# Point mutations in a nanobody against RamR

The target was the LuxR-type helix-turn-helix domain of the response regulator RamR from Streptomyces coelicolor.

Target sequence: LKGAEMPLTTRELGVLTLASQGAPIAEIAARLHLSRGTVRNYMATAVRKVGARNRVDAIRIVQSAG

Starting nanobody, numbered sequentially along the chain: QVQLVESGGGLVQPGGSLRLSCAASGFTLNNYMMGWFRQDPGKEREFVAALLAGRNISAYADSVKGRFTISRDNAKNTLYLQMNNPKPEDTAVYYCARAKGKLGLGLPSDYDYWGQGTQVTVSS

In silico complex, binder last:
């Protein structure tokens, strides 16, 4: 499975970035000025777009470099 | 020493296309998240696009999504921004930048090296 080849939005990049730093959903929501539900939706979309099976997998993928 | 040198800017008509290049030296481009930003006089730099380290995973500002494409050529150690269907509001100085880390929030403060910029003017 290659990344879904769909690009991320700025919000999706932001959610992945903060999650990769260990921030829980509530903290991400506060820092980006979004609801927790919206953060969960952005996270789910970002996970799919990077070709990951779940949040942990997505973080591993985006933090790895070739 | 890390250097980023942008080129390819100029005058373009609406509906045309233009490709910006960013030649990187002093580091391997593929090992870092790279970004394109743009700036109007008197304003702060605005995020345009980013390409994640080691992956073909990209991110775009809503204003350019579907029109601009970020890419890299690892053999040439060069980052590109393909600007299709440009609009007058895309007129700006465009900057190539290297992120401090593997990821960032798309803010200028997430980047520690910048090129000199290249002017893009979209005629009305």
């Amino acid at each position: 499975l290659k990344g879904a080849e769909m690009p991320l939005t700025t919000r999706e990049l932001g959610v992945l970035t903060l999650a990769s730093q260990g921030a829980p959903i509530a903290e991400i929501a506060a820092r980006l000025h979004l609801s927790r539900g919206t953060v969960r939706n952005y996270m789910a979309t970002a996970v799919r777009k990077v070709g990951a099976r779940n949040r942990v997998d997505a973080i591993r993928i985006v933090q790895s470099a070739g | 020493q890390v250097q980023l040198v942008e080129s390819g800017g100029g005058l373009v008509q609406p509906g045309g296309s233009l490709r910006l290049s960013c030649a990187a030296s002093g580091f391997t481009l593929n090992n870092y998240m790279m970004g394109w930003f743009r700036q109007d006089p008197g304003k702060e730099r605005e995020f345009v696009a980013a390409l994640l380290a080691g992956r073909n995973i990209s991110a775009y500002a809503d204003s350019v999504k579907g029109r601009f494409t970020i890419s890299r050529d690892n053999a040439k150690n060069t980052l590109y921004l393909q600007m299709n269907n440009p609009k007058p509001e895309d007129t700006a100085v465009y900057y190539c930048a290297r992120a401090k880390g593997k990821l960032g929030l798309g803010l200028p403060s997430d980047y520690d090296y910048w090129g000199q910029g290249t002017q893009v003017t979209v005629s009305s």

All structures and binding effects here were computed, not measured, and may be mistaken.

## Trial 1: Ala59Leu

The Ala59Leu variant, set against the starting design, was a weaker predicted binder. Both side chains, in CDR2, packed on the target's Leu8 and Leu13, but the neighbouring binder residue Tyr60 lost its backbone hydrogen bond to Leu8. The bulkier leucine probably pushed the two backbones apart.

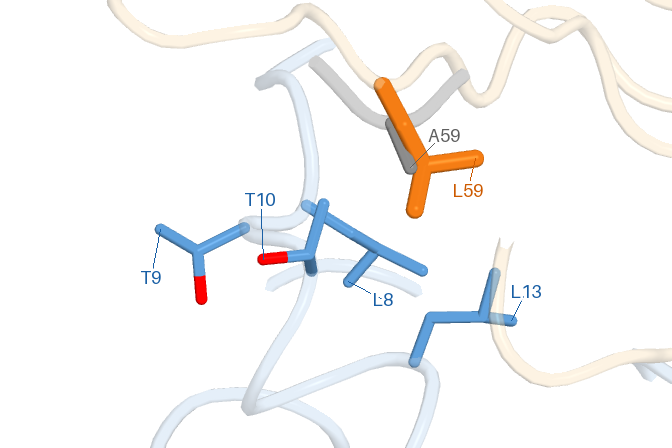
Ala59Leu near the target's Leu8 and Leu13, with the old side chain gray, the new one orange and target residues blue. In every panel, a dashed line is a polar contact in that particular model; only those that persist from model to model count as bonds in the text.

## Trial 2: Ser58Thr

Ser58Thr yielded a binder predicted to match the incumbent, still the starting design. This CDR2 position bonded to the target's Leu8 from backbone to backbone, which threonine did as readily as serine. The binder's Arg55 no longer sat close to the like-charged target Arg60, without evident benefit.

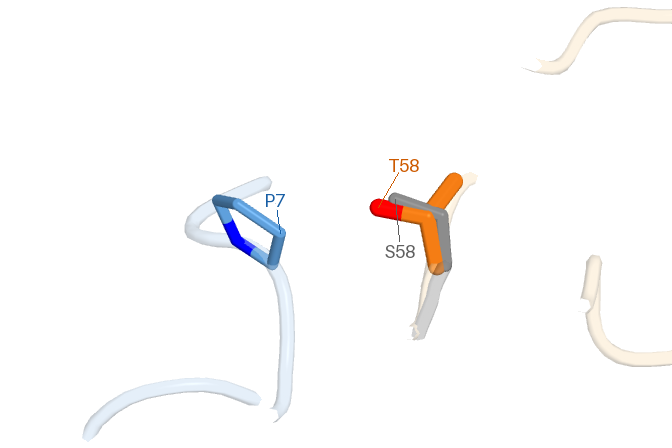
Ser58Thr beside the target's Pro7.

## Trial 3: Ile57Arg

The Ile57Arg variant seemed, in the model, to bind less strongly than the incumbent. Isoleucine in CDR2 had packed on the target's Leu8 and Val50. Arginine kept those contacts, formed a salt bridge with Glu5 and hydrogen bonded to the backbone of Met6 and Lys49. The cost of stripping water from a charged group and fixing a flexible side chain may have outweighed these additions.

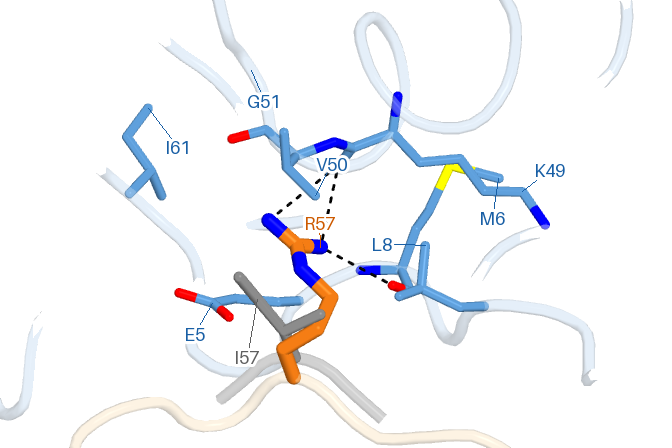
Ile57Arg among the target's Glu5, Met6, Leu8, Lys49 and Val50.

## Trial 4: Tyr111Phe

The Tyr111Phe variant showed better predicted binding and became the incumbent. The mutation removed a hydroxyl from CDR3, but neither ring touched the target steadily, so the contacts did not explain the gain. An indirect effect on the loop's shape was possible.

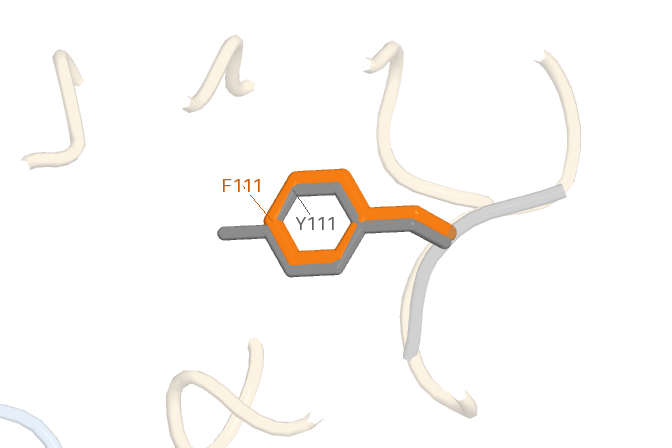
Tyr111Phe, with no target residue near enough to be drawn.

## Trial 5: Ile57Gln

As for Ile57Gln, the binder ended up with about the same predicted binding, and isoleucine stayed. Glutamine preserved the packing on the target's Leu8 and Val50, reached Glu5 and hydrogen bonded to the Met6 backbone. The binder's Arg55 moved away from Arg60 but lost its hydrogen bond to the target's Ser64. Gains and losses may have cancelled.

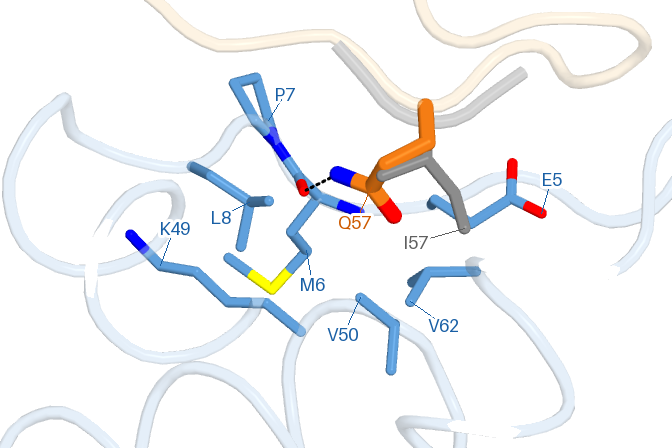
Ile57Gln with the target's Glu5, Met6, Leu8 and Val50.

## Trial 6: Leu103His

Against the incumbent, the Leu103His variant was modelled as a weaker binder. Leucine in CDR3 had packed on the target's Thr17 and Val62, whereas histidine held only Val62. The binder's Arg55 also lost its hydrogen bond to the Ile61 backbone. A rigid, polar ring probably suited this largely nonpolar patch poorly.

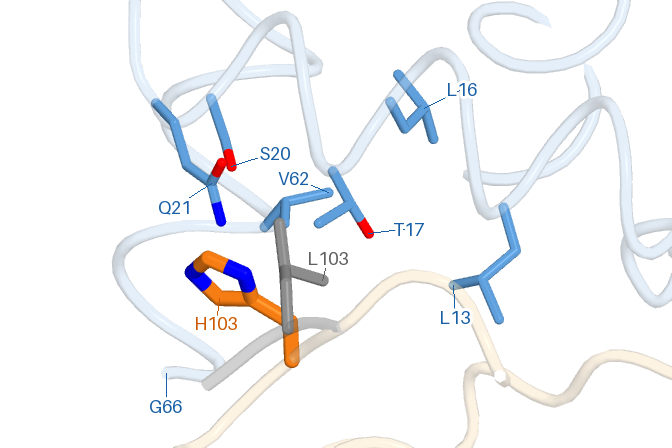
Leu103His near the target's Leu13, Leu16, Thr17 and Val62.

## Trial 7: Leu103Ala

Leu103Ala gave a binder computed to be equivalent to the incumbent and was not retained. Alanine kept the target's Thr17 but no longer reached Val62, and the binder's Arg55 lost its hydrogen bonds to Ile61 and Ser64. Since these losses were tolerated, histidine's setback more likely came from its shape or polarity than from missing contacts.

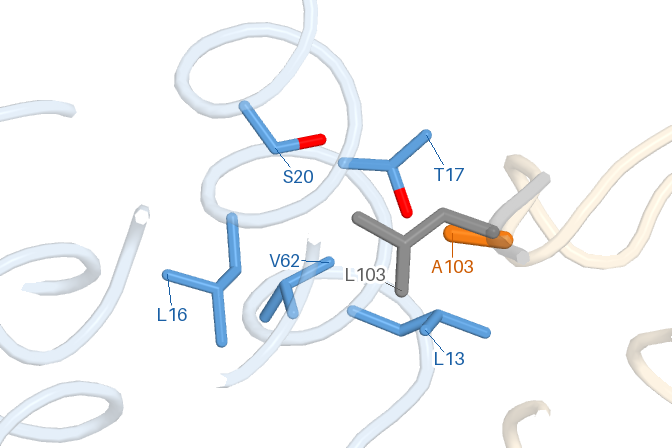
Leu103Ala near the target's Thr17 and Val62.

## Trial 8: Leu52Phe

It appeared from the prediction that the Leu52Phe variant bound less strongly than the incumbent. Leucine in CDR2 had packed on the target's Val62, and phenylalanine touched Leu8 and Leu13 as well. The broad ring may have crowded this hydrophobic site, since touching more residues need not mean fitting better.

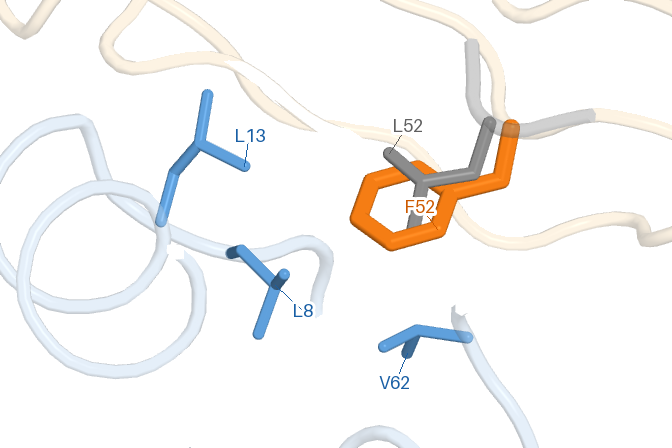
Leu52Phe among the target's Leu8, Leu13 and Val62.

## Trial 9: Leu105Val

The Leu105Val variant showed poorer binding in the model. Both residues, in CDR3, lay against Gly14, Thr17 and Leu18 on a target helix, so no lost partner accounted for the decline. The shorter valine perhaps filled the space over Gly14, which has no side chain, less snugly.

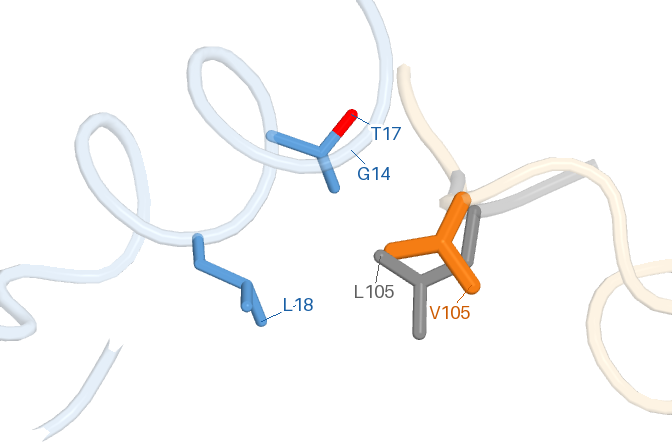
Leu105Val against the target's Gly14, Thr17 and Leu18.

## Trial 10: Ile57Thr

With Ile57Thr, the binder ended up with worse predicted binding. Threonine kept the target's Leu8 but lost Val50. Elsewhere on the binder, Leu52 left Val62, Leu103 gained Leu16, and Arg55 moved its backbone partner from Ile61 to Val50. The short, polar side chain was probably unable to span the site as isoleucine had.

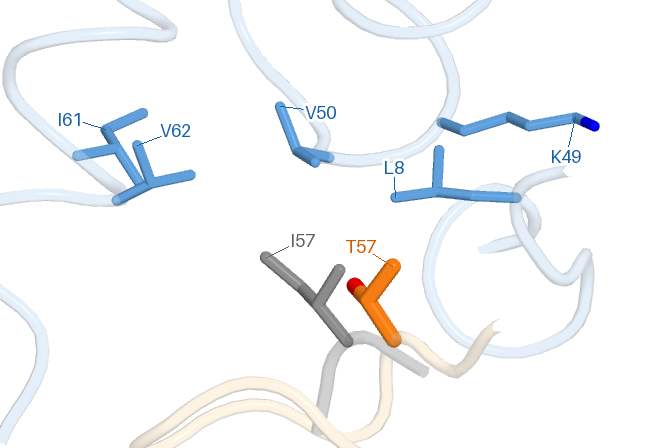
Ile57Thr near the target's Leu8 and Val50.

## Trial 11: Leu52Met

The Leu52Met variant was expected to be a weaker binder than the incumbent. Methionine packed on the target's Leu13 in place of Val62. Together with phenylalanine, it suggested that hydrophobicity alone was not enough here and that leucine's compact, branched shape mattered.

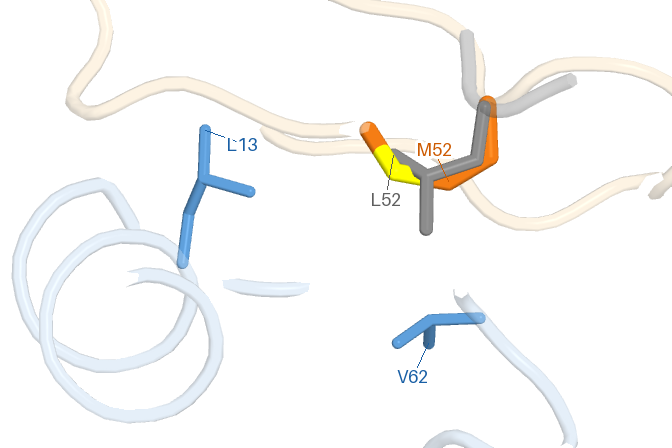
Leu52Met with the target's Leu13 and Val62.

## Trial 12: Ile57Val

Ile57Val yielded a far looser predicted binder. Valine still touched the target's Leu8 and Val50, but the binder's Arg55 lost its hydrogen bonds to Ile61 and Ser64. Those bonds had also vanished harmlessly with Leu103Ala, so the contacts did not explain the size of the drop. Like threonine, valine may have been too short for this position.

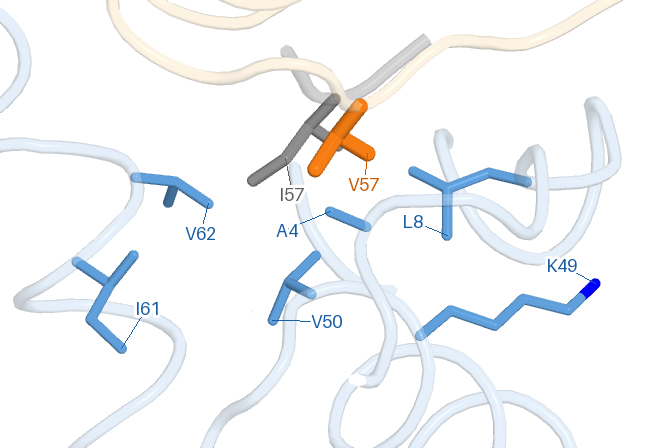
Ile57Val near the target's Leu8, Val50 and Ile61.

## Trial 13: Arg55Lys

The Arg55Lys variant seemed, by prediction, to bind about as strongly as the incumbent, and arginine stayed. Lysine in CDR2 kept the packing on the target's Ile61 and the hydrogen bond to Ser64. It gave up the bond to the Ile61 backbone but avoided the positive charge of Arg60, plausibly an even trade.

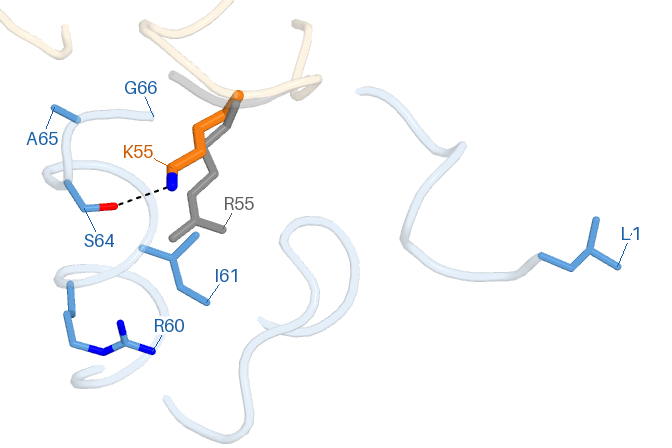
Arg55Lys near the target's Arg60, Ile61 and Ser64.

## Trial 14: Ser58Gln

The Ser58Gln variant showed essentially unchanged computed binding and was set aside. The backbone bond to the target's Leu8 persisted, and the binder's Ala53 picked up a contact with Ala65. As with threonine, the side chain seemed to matter little where the backbone made the contact.

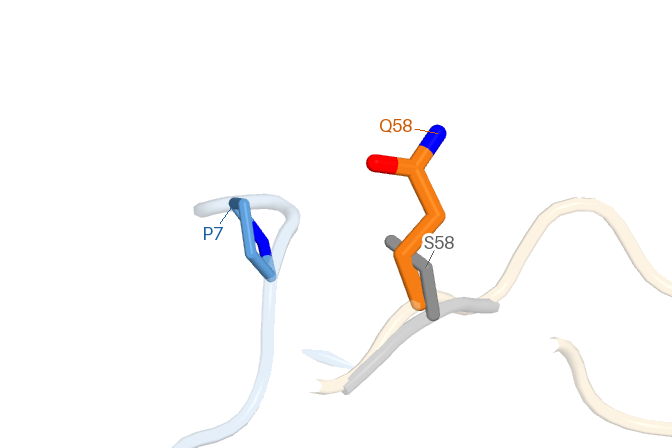
Ser58Gln beside the target's Pro7.

## Trial 15: Gly106Ala

As for Gly106Ala, the binder ended up binding better in the prediction, and the mutation joined Tyr111Phe in the incumbent. Glycine in CDR3 had only grazed the target's Leu13. Alanine packed on Thr10, while the binder's Leu103 gained contacts with Leu13 and Leu16. The added methyl probably filled a small gap and may also have steadied the loop, as alanine allows fewer backbone shapes than glycine.

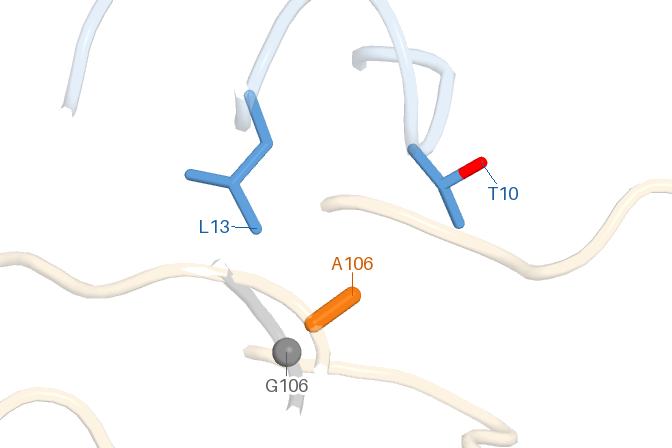
Gly106Ala near the target's Thr10 and Leu13.

## Trial 16: Ala53Leu

The Ala53Leu variant, set against the incumbent, was a stronger predicted binder and was carried forward. Alanine in CDR2 had made no steady target contact. Leucine packed on the target's Gln63, Ser64 and Ala65, and its backbone hydrogen bonded to that of Val62. The binder's Gly54 likewise paired with the Ser64 backbone.

Around them, the binder's Leu52 gained Leu13 as Leu103 lost it, and Arg55 exchanged its bonds to Ile61 and Ser64 for one to the Val50 backbone. The larger side chain probably helped settle the target's C-terminal stretch against CDR2.

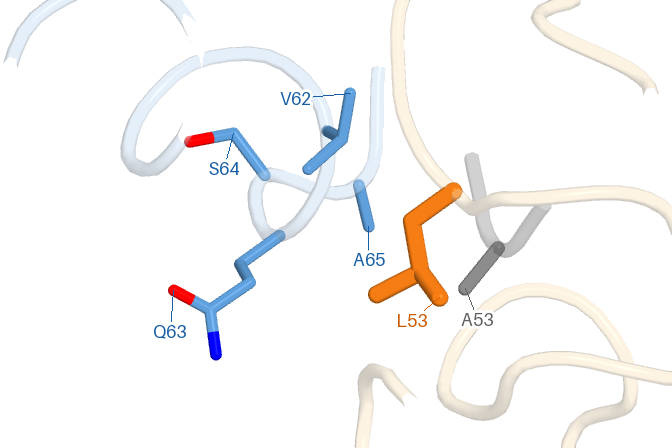
Ala53Leu along the target's Val62, Gln63, Ser64 and Ala65.

## The resulting design

The best design combined Tyr111Phe, Gly106Ala and Ala53Leu. It was predicted to bind far better than the starting nanobody, with a confidently modelled interface.

Final sequence: QVQLVESGGGLVQPGGSLRLSCAASGFTLNNYMMGWFRQDPGKEREFVAALLLGRNISAYADSVKGRFTISRDNAKNTLYLQMNNPKPEDTAVYYCARAKGKLGLALPSDFDYWGQGTQVTVSS

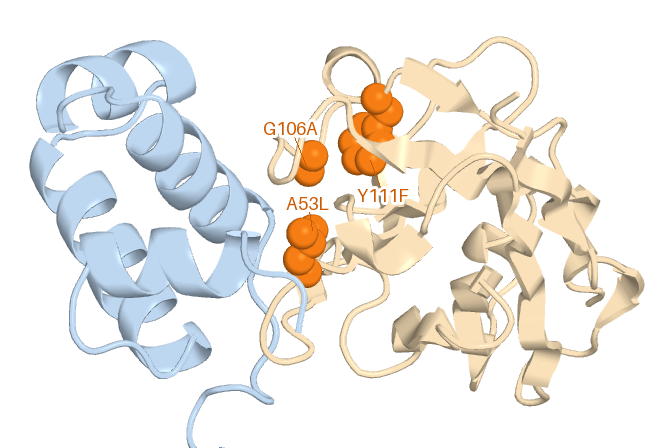
The whole final complex, with the target pale blue, the binder pale orange and the side chains that differ from the start as orange spheres.

## What this target wants from a binder

The predictions favored a largely hydrophobic interface edged by backbone hydrogen bonds. Binder positions 58 and 60 paired with the target's Leu8, and positions 53 and 54 with Val62 and Ser64. Position 58 accepted each neutral polar side chain tried, while 59 did better with alanine than with a bulky leucine.

In CDR2, the models preferred leucine at 52 against the target's Leu13 and Val62, and leucine at 53 along its C-terminal end. Position 57 suited isoleucine or glutamine, long enough to cover Leu8 and Val50 and uncharged. Arginine and lysine served equally at 55, beside Ile61.

In CDR3, they favored leucine at 105 over the target's Gly14, Thr17 and Leu18, with the Gly104 backbone bonded to Thr17. Leucine or alanine suited 103, alanine at 106 met Thr10, and phenylalanine at 111 helped without a steady contact.

The predictions argued against shortening 57 or 105, placing arginine at 57 or histidine at 103, and replacing Leu52 with phenylalanine or methionine. The gains at the interface came from adding nonpolar bulk where a small residue had made little contact, while no replacement of an already packed side chain improved predicted binding.